Student: The target is a bacterial DNA-deoxyinosine glycosylase, with this sequence: MSTVTGFPPIANRHAIILILGSMPSIKSLQEQQYYAHPRNSFWPILTTLLAGKTDLDYEQRKSLLLENRIALWDVLNTCQRKGSLDSSIRNETTIVNDFNTFFKDYSGIEAVYFNGALAQQEYRKQVLPKLDKKFASIEHQRLPSTSPAMASLTREQKLRQWEVILEYL

The starting nanobody is: EVQLVESGGGLVQPGGSLRLSCAASGGNFRLALIGWFRQAPGKEREFVAAIYFITGSTAYADSVKGRFTISADNSKNTAYLQMNSLKPEDTAVYYCAKRRGSTWSDWGQGTLVTVSS

Backbone model:
């Protein structure tokens, strides 16, 4: 059994929105980059919305988020995996990130956007009940998953739904 | 912060056309969603049209569909409202605003459109 640990956030004190996934994929962990799978539409969507082009390397992508007051993180801090299956004892092995400390440190955040349903579900289940009431005004909304496994929407349809993040910028 | 300034209003005969401009300036901003609203005397402000600057996605009130066209020029940070086939009921002060989260903000001062023979 091995422990899987998520990434630190990409954030600075000017952030106004936070985008949350659930946990990095195996490909992202191998590359040590958020959303590294070449068929994941996260970066194509974000770079189109923020820069009008998609030919940015990872360091440029991170800078683009920071310059546009966007923080990026995941809901889960750690989980444990046994072999190649992830369905064994999941609930007892998941630990969420400390969002009370995060929102205190990044106090300008007004909205959270979930990349997919699992991120939203884990946040509602494990984060919201423990969240300090002074953060109750932070809005949150689910967006369609950028995973290639999300086949019910085209990339253009996902782009149009992801446009809402621009409303805070 | 963003400052929005409307221009292009005036007096026009029924059936005529006008083009309104909403120019944005100030701050470090990215225009995301800009909307046009109007308020006739004695009535509440109502939605007219909106556009996402980057994607070009648009929305229109039913009362103006087919007659009004919203567009954007990112290089000039300006949204346009082309108003054709104007009717007396289109008479109003027209405002532009920026969407911020769930609300509209950064309202301009307005530009008057009068449609009268």

All structures and binding effects here come from computational prediction of the complex, not from measurement.

What does I54→V/T103→G do to the nanobody, numbering straight along each chain?

Tutor: I54 is in CDR2 and T103 in CDR3, and neither has contacts to cite, since the starting design cannot be placed reliably. The variant outperforms it in silico and becomes the reference. V54 grazes target L49 and L166, while G103 makes no lasting contact. Smaller side chains may let the loops settle, but neither change can be credited alone.

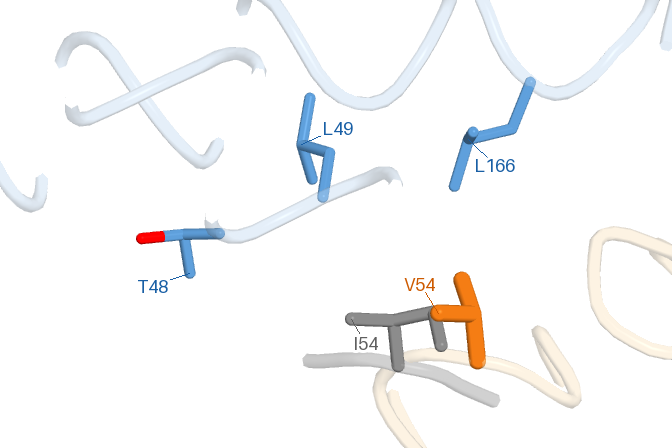
I54→V near target T48, L49 and L166, with the old side chain gray, the new one orange and target residues blue. The close-ups each come from a single predicted structure, whose polar contacts are dashed; a bond that most other predictions lack is treated as absent in the text.

Student: What about R30→S/Y52→Q?

Tutor: R30 in CDR1 hydrogen-bonds to the backbone of target L50. Y52 in CDR2 rests against target E163 and L166 and hydrogen-bonds to E167. Predicted affinity is far lower, and the nanobody's position becomes uncertain. Serine lacks arginine's reach and glutamine lacks tyrosine's flat ring, so either could be responsible.

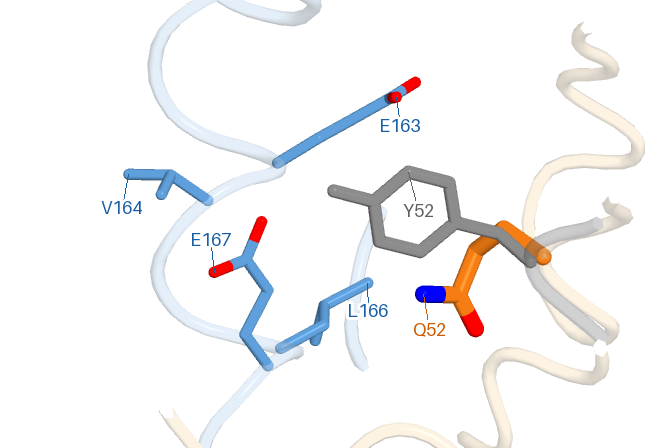
Y52→Q with target E163, V164, L166 and E167.

Student: And R30→S/V54→T?

Tutor: This again replaces the arginine that reaches target L50, along with the valine brushing L49 and L166. The pair is computed to be strongly unfavorable, with no dependable binding mode. Suspicion falls on R30→S, shared with the previous variant, though a hydroxyl beside two leucines may also be costly.

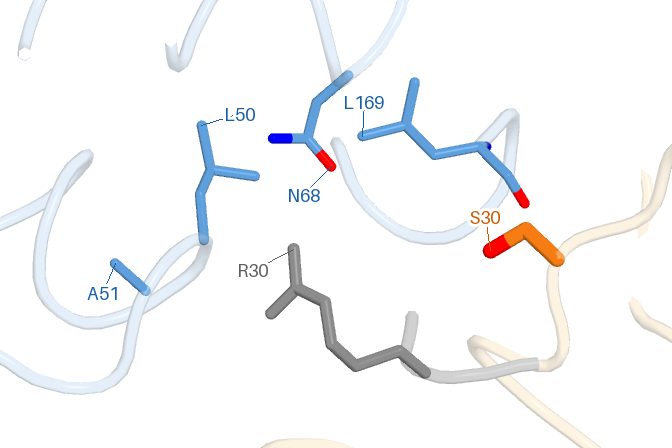
R30→S overlaid on the reference pose, with target L50, A51, N68 and L169.

Student: How does T55→I fare?

Tutor: T55 in CDR2 lies against target E163 and hydrogen-bonds to it. The variant underperforms in silico and has no well-defined placement. Isoleucine keeps threonine's branching but lacks its hydroxyl, probably leaving the carboxylate beside a group that cannot bond to it.

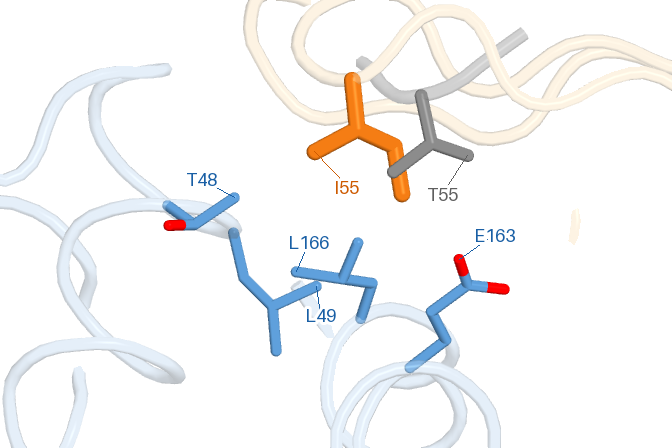
T55→I with target T48, L49, E163 and L166.

Student: What happens with Y52→S/R100→I?

Tutor: Y52 spans target E163, L166 and E167, and R100 in CDR3 forms a salt bridge with target E110. Together the changes are predicted to destabilize the complex greatly, leaving its arrangement unresolved. A ring and a charge disappear at once, so their costs cannot be separated.

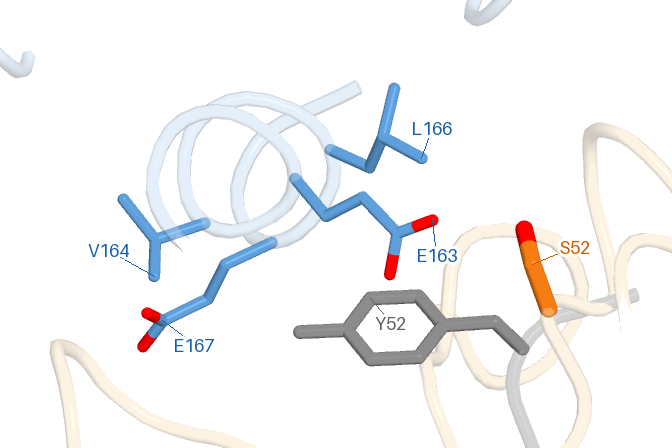
Y52→S with target E163, V164, L166 and E167.

Student: What does R30→Y do?

Tutor: It replaces the arginine bonded to target L50's backbone. Predicted affinity is about the same, so the reference keeps R30. Tyrosine preserves that bond, adds one to target N68, and nestles against L50, N68 and L169. The binder also gains packing of A32 on L166, V54 on L49 and T55 on L159. However, it loses Y52's packing on L166, S57's bond to E163 and R99's salt bridge with E167. The gains and losses seem to cancel.

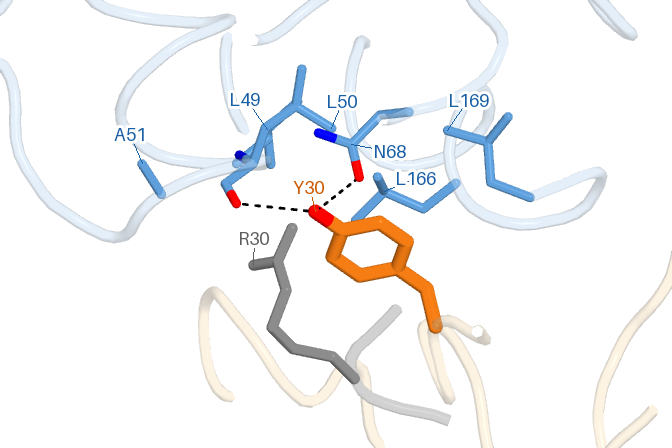
R30→Y with target L49, L50, A51, N68, L166 and L169.

Student: And R100→L?

Tutor: R100 is the binder's charged partner for target E110. This variant underperforms by a wide margin in silico, and no trustworthy pose emerges. Leucine cannot pair with glutamate, though a hydrophobic side chain might also disturb how CDR3 sits.

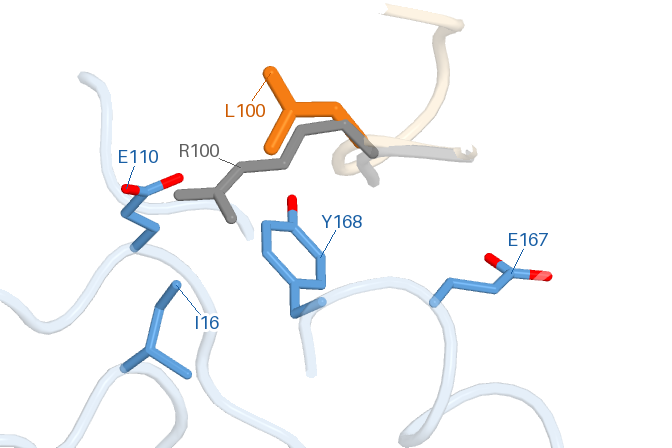
R100→L overlaid on the reference pose, with target I16, E110, E167 and Y168.

Student: What about S57→E/K98→M?

Tutor: S57 in CDR2 hydrogen-bonds to target R160 and E163, while K98 in CDR3 only skims target L169. Predicted affinity falls sharply and the placement becomes unreliable. Glutamate might suit R160 but could repel E163, and losing lysine's charge may contribute too.

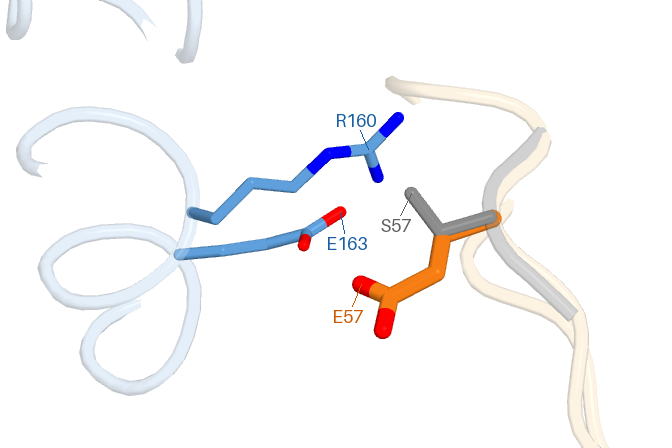
S57→E overlaid on the reference pose, with target R160 and E163.

Student: How does L31→P/S102→Y turn out?

Tutor: L31 in CDR1 makes hydrophobic contact with target L50 and L166, and S102 in CDR3 lightly touches target E139. The combination is computed to be very unfavorable, with no settled pose. Proline could bend CDR1 away from the leucines, or tyrosine could crowd CDR3.

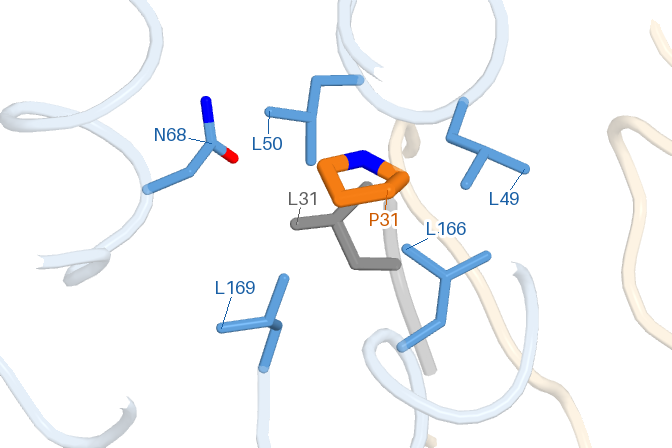
L31→P with target L49, L50, N68, L166 and L169.

Student: What does S57→Y do?

Tutor: The serine bonds to target R160 and E163. Replacing it is predicted to destabilize the complex, and the binding mode is no longer clear. Tyrosine keeps a hydroxyl, but its ring probably carries that group too far out for the same partners.

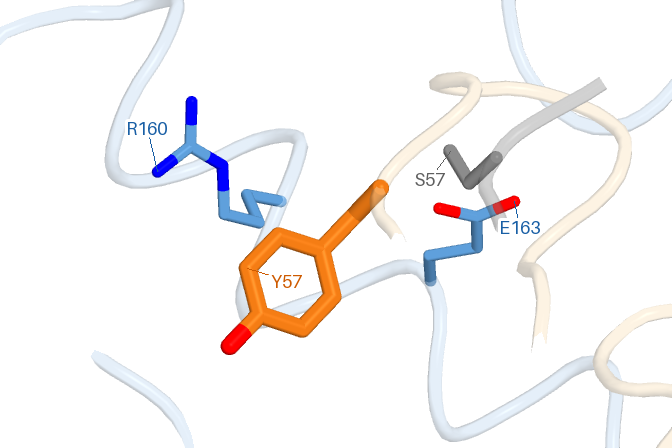
S57→Y with target R160 and E163.

Student: And Y52→P?

Tutor: The tyrosine covers target E163 and L166 and bonds to E167. With proline, predicted affinity is lower and the nanobody cannot be positioned with confidence. Losing both the aromatic surface and the hydroxyl is a likely cause, though proline may also distort CDR2.

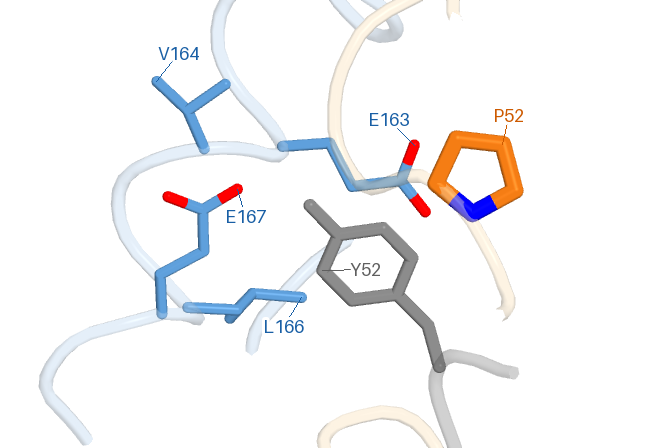
Y52→P overlaid on the reference pose, with target E163, V164, L166 and E167.

Student: What comes of Y52→N/R99→H?

Tutor: Both binder residues engage target E167: Y52 by a hydrogen bond, and R99 in CDR3 by packing and a salt bridge. The variant heavily underperforms in silico and yields no reliable pose. Shortening both side chains may loosen the hold on that glutamate, but their separate effects are unknown.

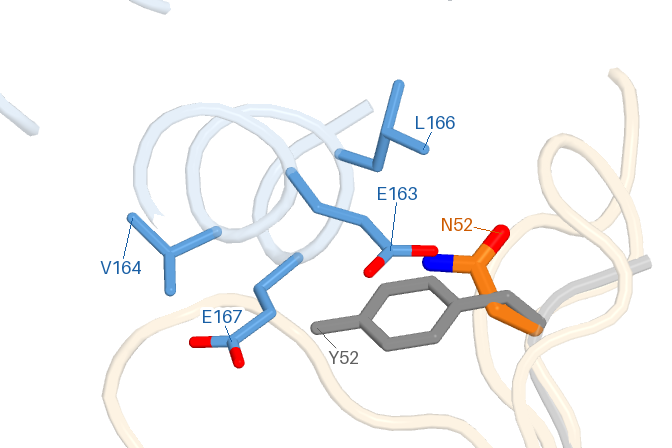
Y52→N overlaid on the reference pose, with target E163, V164, L166 and E167.

Student: What about L33→K/S102→T?

Tutor: L33 in CDR1 leans on target E167, and S102 grazes target E139. Predicted affinity is higher, and this variant becomes the reference. K33 forms a salt bridge with E167, T102 brushes target Y168, and binder A32 now sits against L166. Giving a glutamate a positive neighbor in place of a hydrophobic one is a plausible explanation, although the threonine may share the credit.

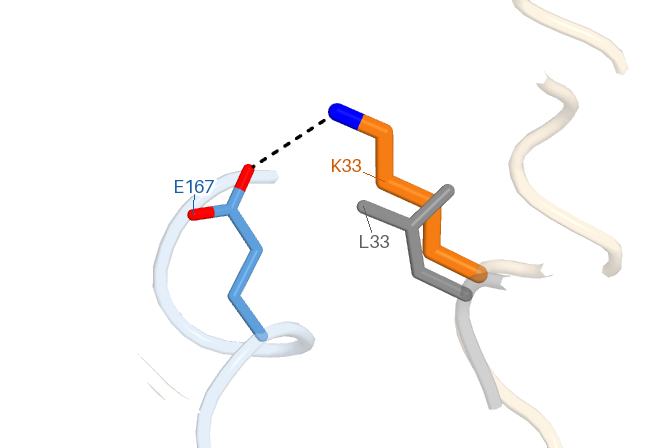
L33→K with target E167.

Student: How does G101→L fare?

Tutor: G101 in CDR3 makes a backbone-to-backbone hydrogen bond with target E167. The change is predicted to destabilize the complex severely, leaving the pose undetermined. Leucine has the same backbone groups, so the likely problem is too little room for a side chain, or a loop shape that needs glycine.

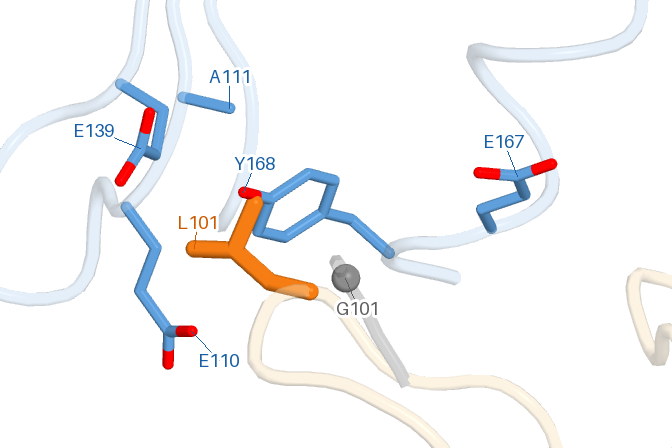
G101→L overlaid on the reference pose, with target E110, A111, E139, E167 and Y168.

Student: And R100→I by itself?

Tutor: In the reference, R100 still pairs with target E110. Predicted affinity is much lower, with no convincing placement. Isoleucine thus behaves like leucine, suggesting that this position tolerates branched hydrophobic side chains poorly.

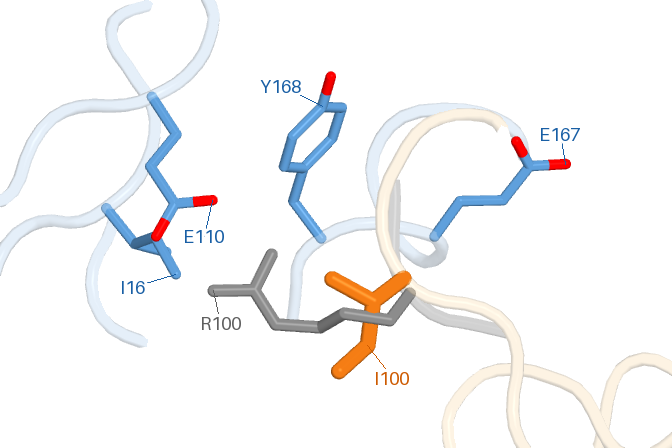
R100→I overlaid on the reference pose, with target I16, E110, E167 and Y168.

Student: What does R99→N do?

Tutor: R99 lies along target E167 and forms a salt bridge with it. The change is computed to be roughly neutral, and R99 stays. Asparagine keeps the packing without the bridge. The binder also loses A32's contact with L166 and a bond that R30 makes to target N68 in this reference. K33 may already supply enough positive charge for E167.

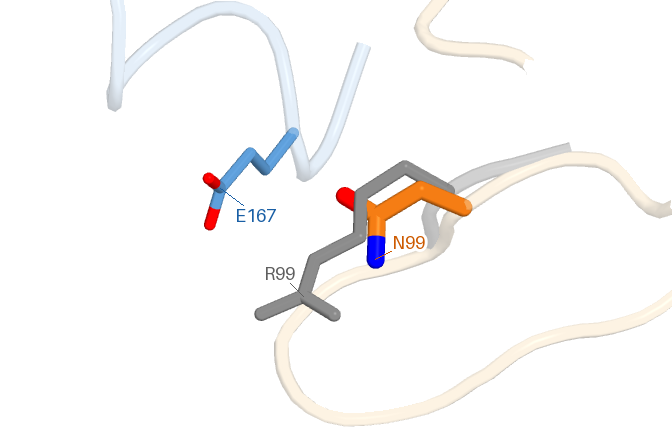
R99→N with target E167.

Student: What about S57→K?

Tutor: S57's hydrogen-bond partners are target R160 and E163. The variant underperforms in silico, and its pose is uncertain. Lysine could attract E163 but repel R160. Since the variants with glutamate and tyrosine also fall behind, small size may matter more here than charge.

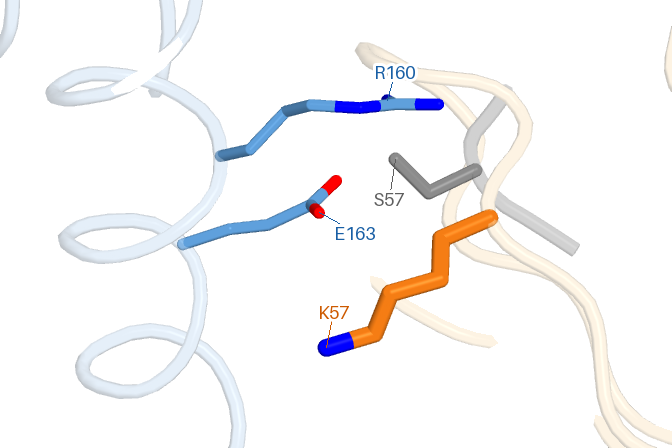
S57→K with target R160 and E163.

Student: And S105→G?

Tutor: S105 in CDR3 has no persistent contact with the target. Predicted affinity is far higher, making this variant the reference. G105 has no steady contact either, but compared with the previous reference, L31 gains packing on target L50 and L166, and K33 on E167. The R30 bond to N68, the A32 contact with L166 and the R100 salt bridge with E110 are lost.

These shifts do not readily explain so large a gain; glycine may let CDR3 adopt a better-fitting shape. They also suggest that the E110 bridge is dispensable, so its loss may not be why the R100 variants suffer.

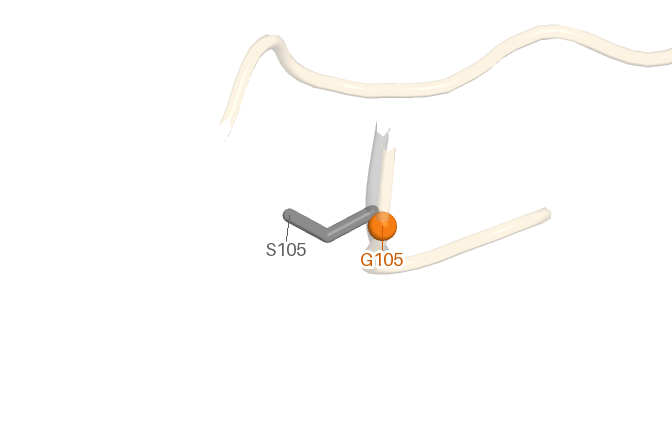
S105→G, with no target residue near enough to be drawn.

Student: Which design is best overall?

Tutor: That one, carrying L33→K/I54→V/S102→T/T103→G/S105→G. It far outperforms the starting nanobody in silico, and its interface is predicted with confidence. Its sequence is: EVQLVESGGGLVQPGGSLRLSCAASGGNFRLAKIGWFRQAPGKEREFVAAIYFVTGSTAYADSVKGRFTISADNSKNTAYLQMNSLKPEDTAVYYCAKRRGTGWGDWGQGTLVTVSS

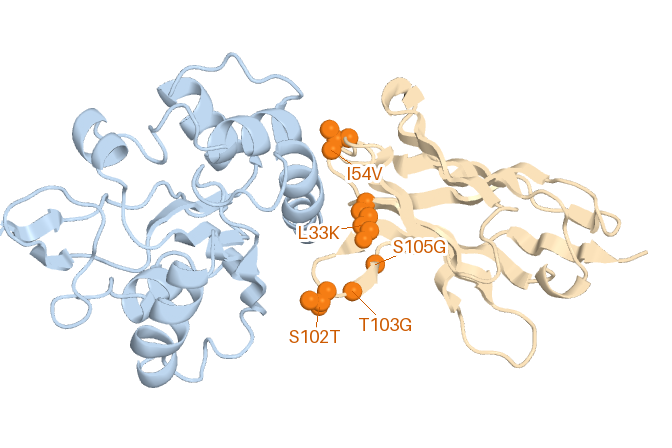
The whole final complex, with the target pale blue, the binder pale orange and side chains that differ from the start as orange spheres.

Student: So what does this target want from a binder?

Tutor: The predictions favor a binder centered on the target helix bearing E163, L166 and E167. At E167 they favor positive charge and hydrogen bonds: binder K33 and R99 form salt bridges, Y52 offers its hydroxyl, and G101 bonds through the backbone. With K33 present, position 99 also accepts asparagine. E163 suits small hydroxyl-bearing residues, here T55 and S57, with Y52's ring alongside.

Target L50 and L166 offer a hydrophobic patch for binder L31, while position 30 appears to need a long hydrogen-bond donor, arginine or tyrosine, to reach L50's backbone. At the edges, binder K98 bonds to the backbone of target L169, and T102 rests on E139. Glycine is favored at binder position 105, apparently through an indirect effect.

The predictions argue against isoleucine at 55, larger residues at 57, leucine or isoleucine at 100, and bulk at 101. Every variant lacking Y52 or carrying S30 also falls behind, although most of that evidence comes from paired changes.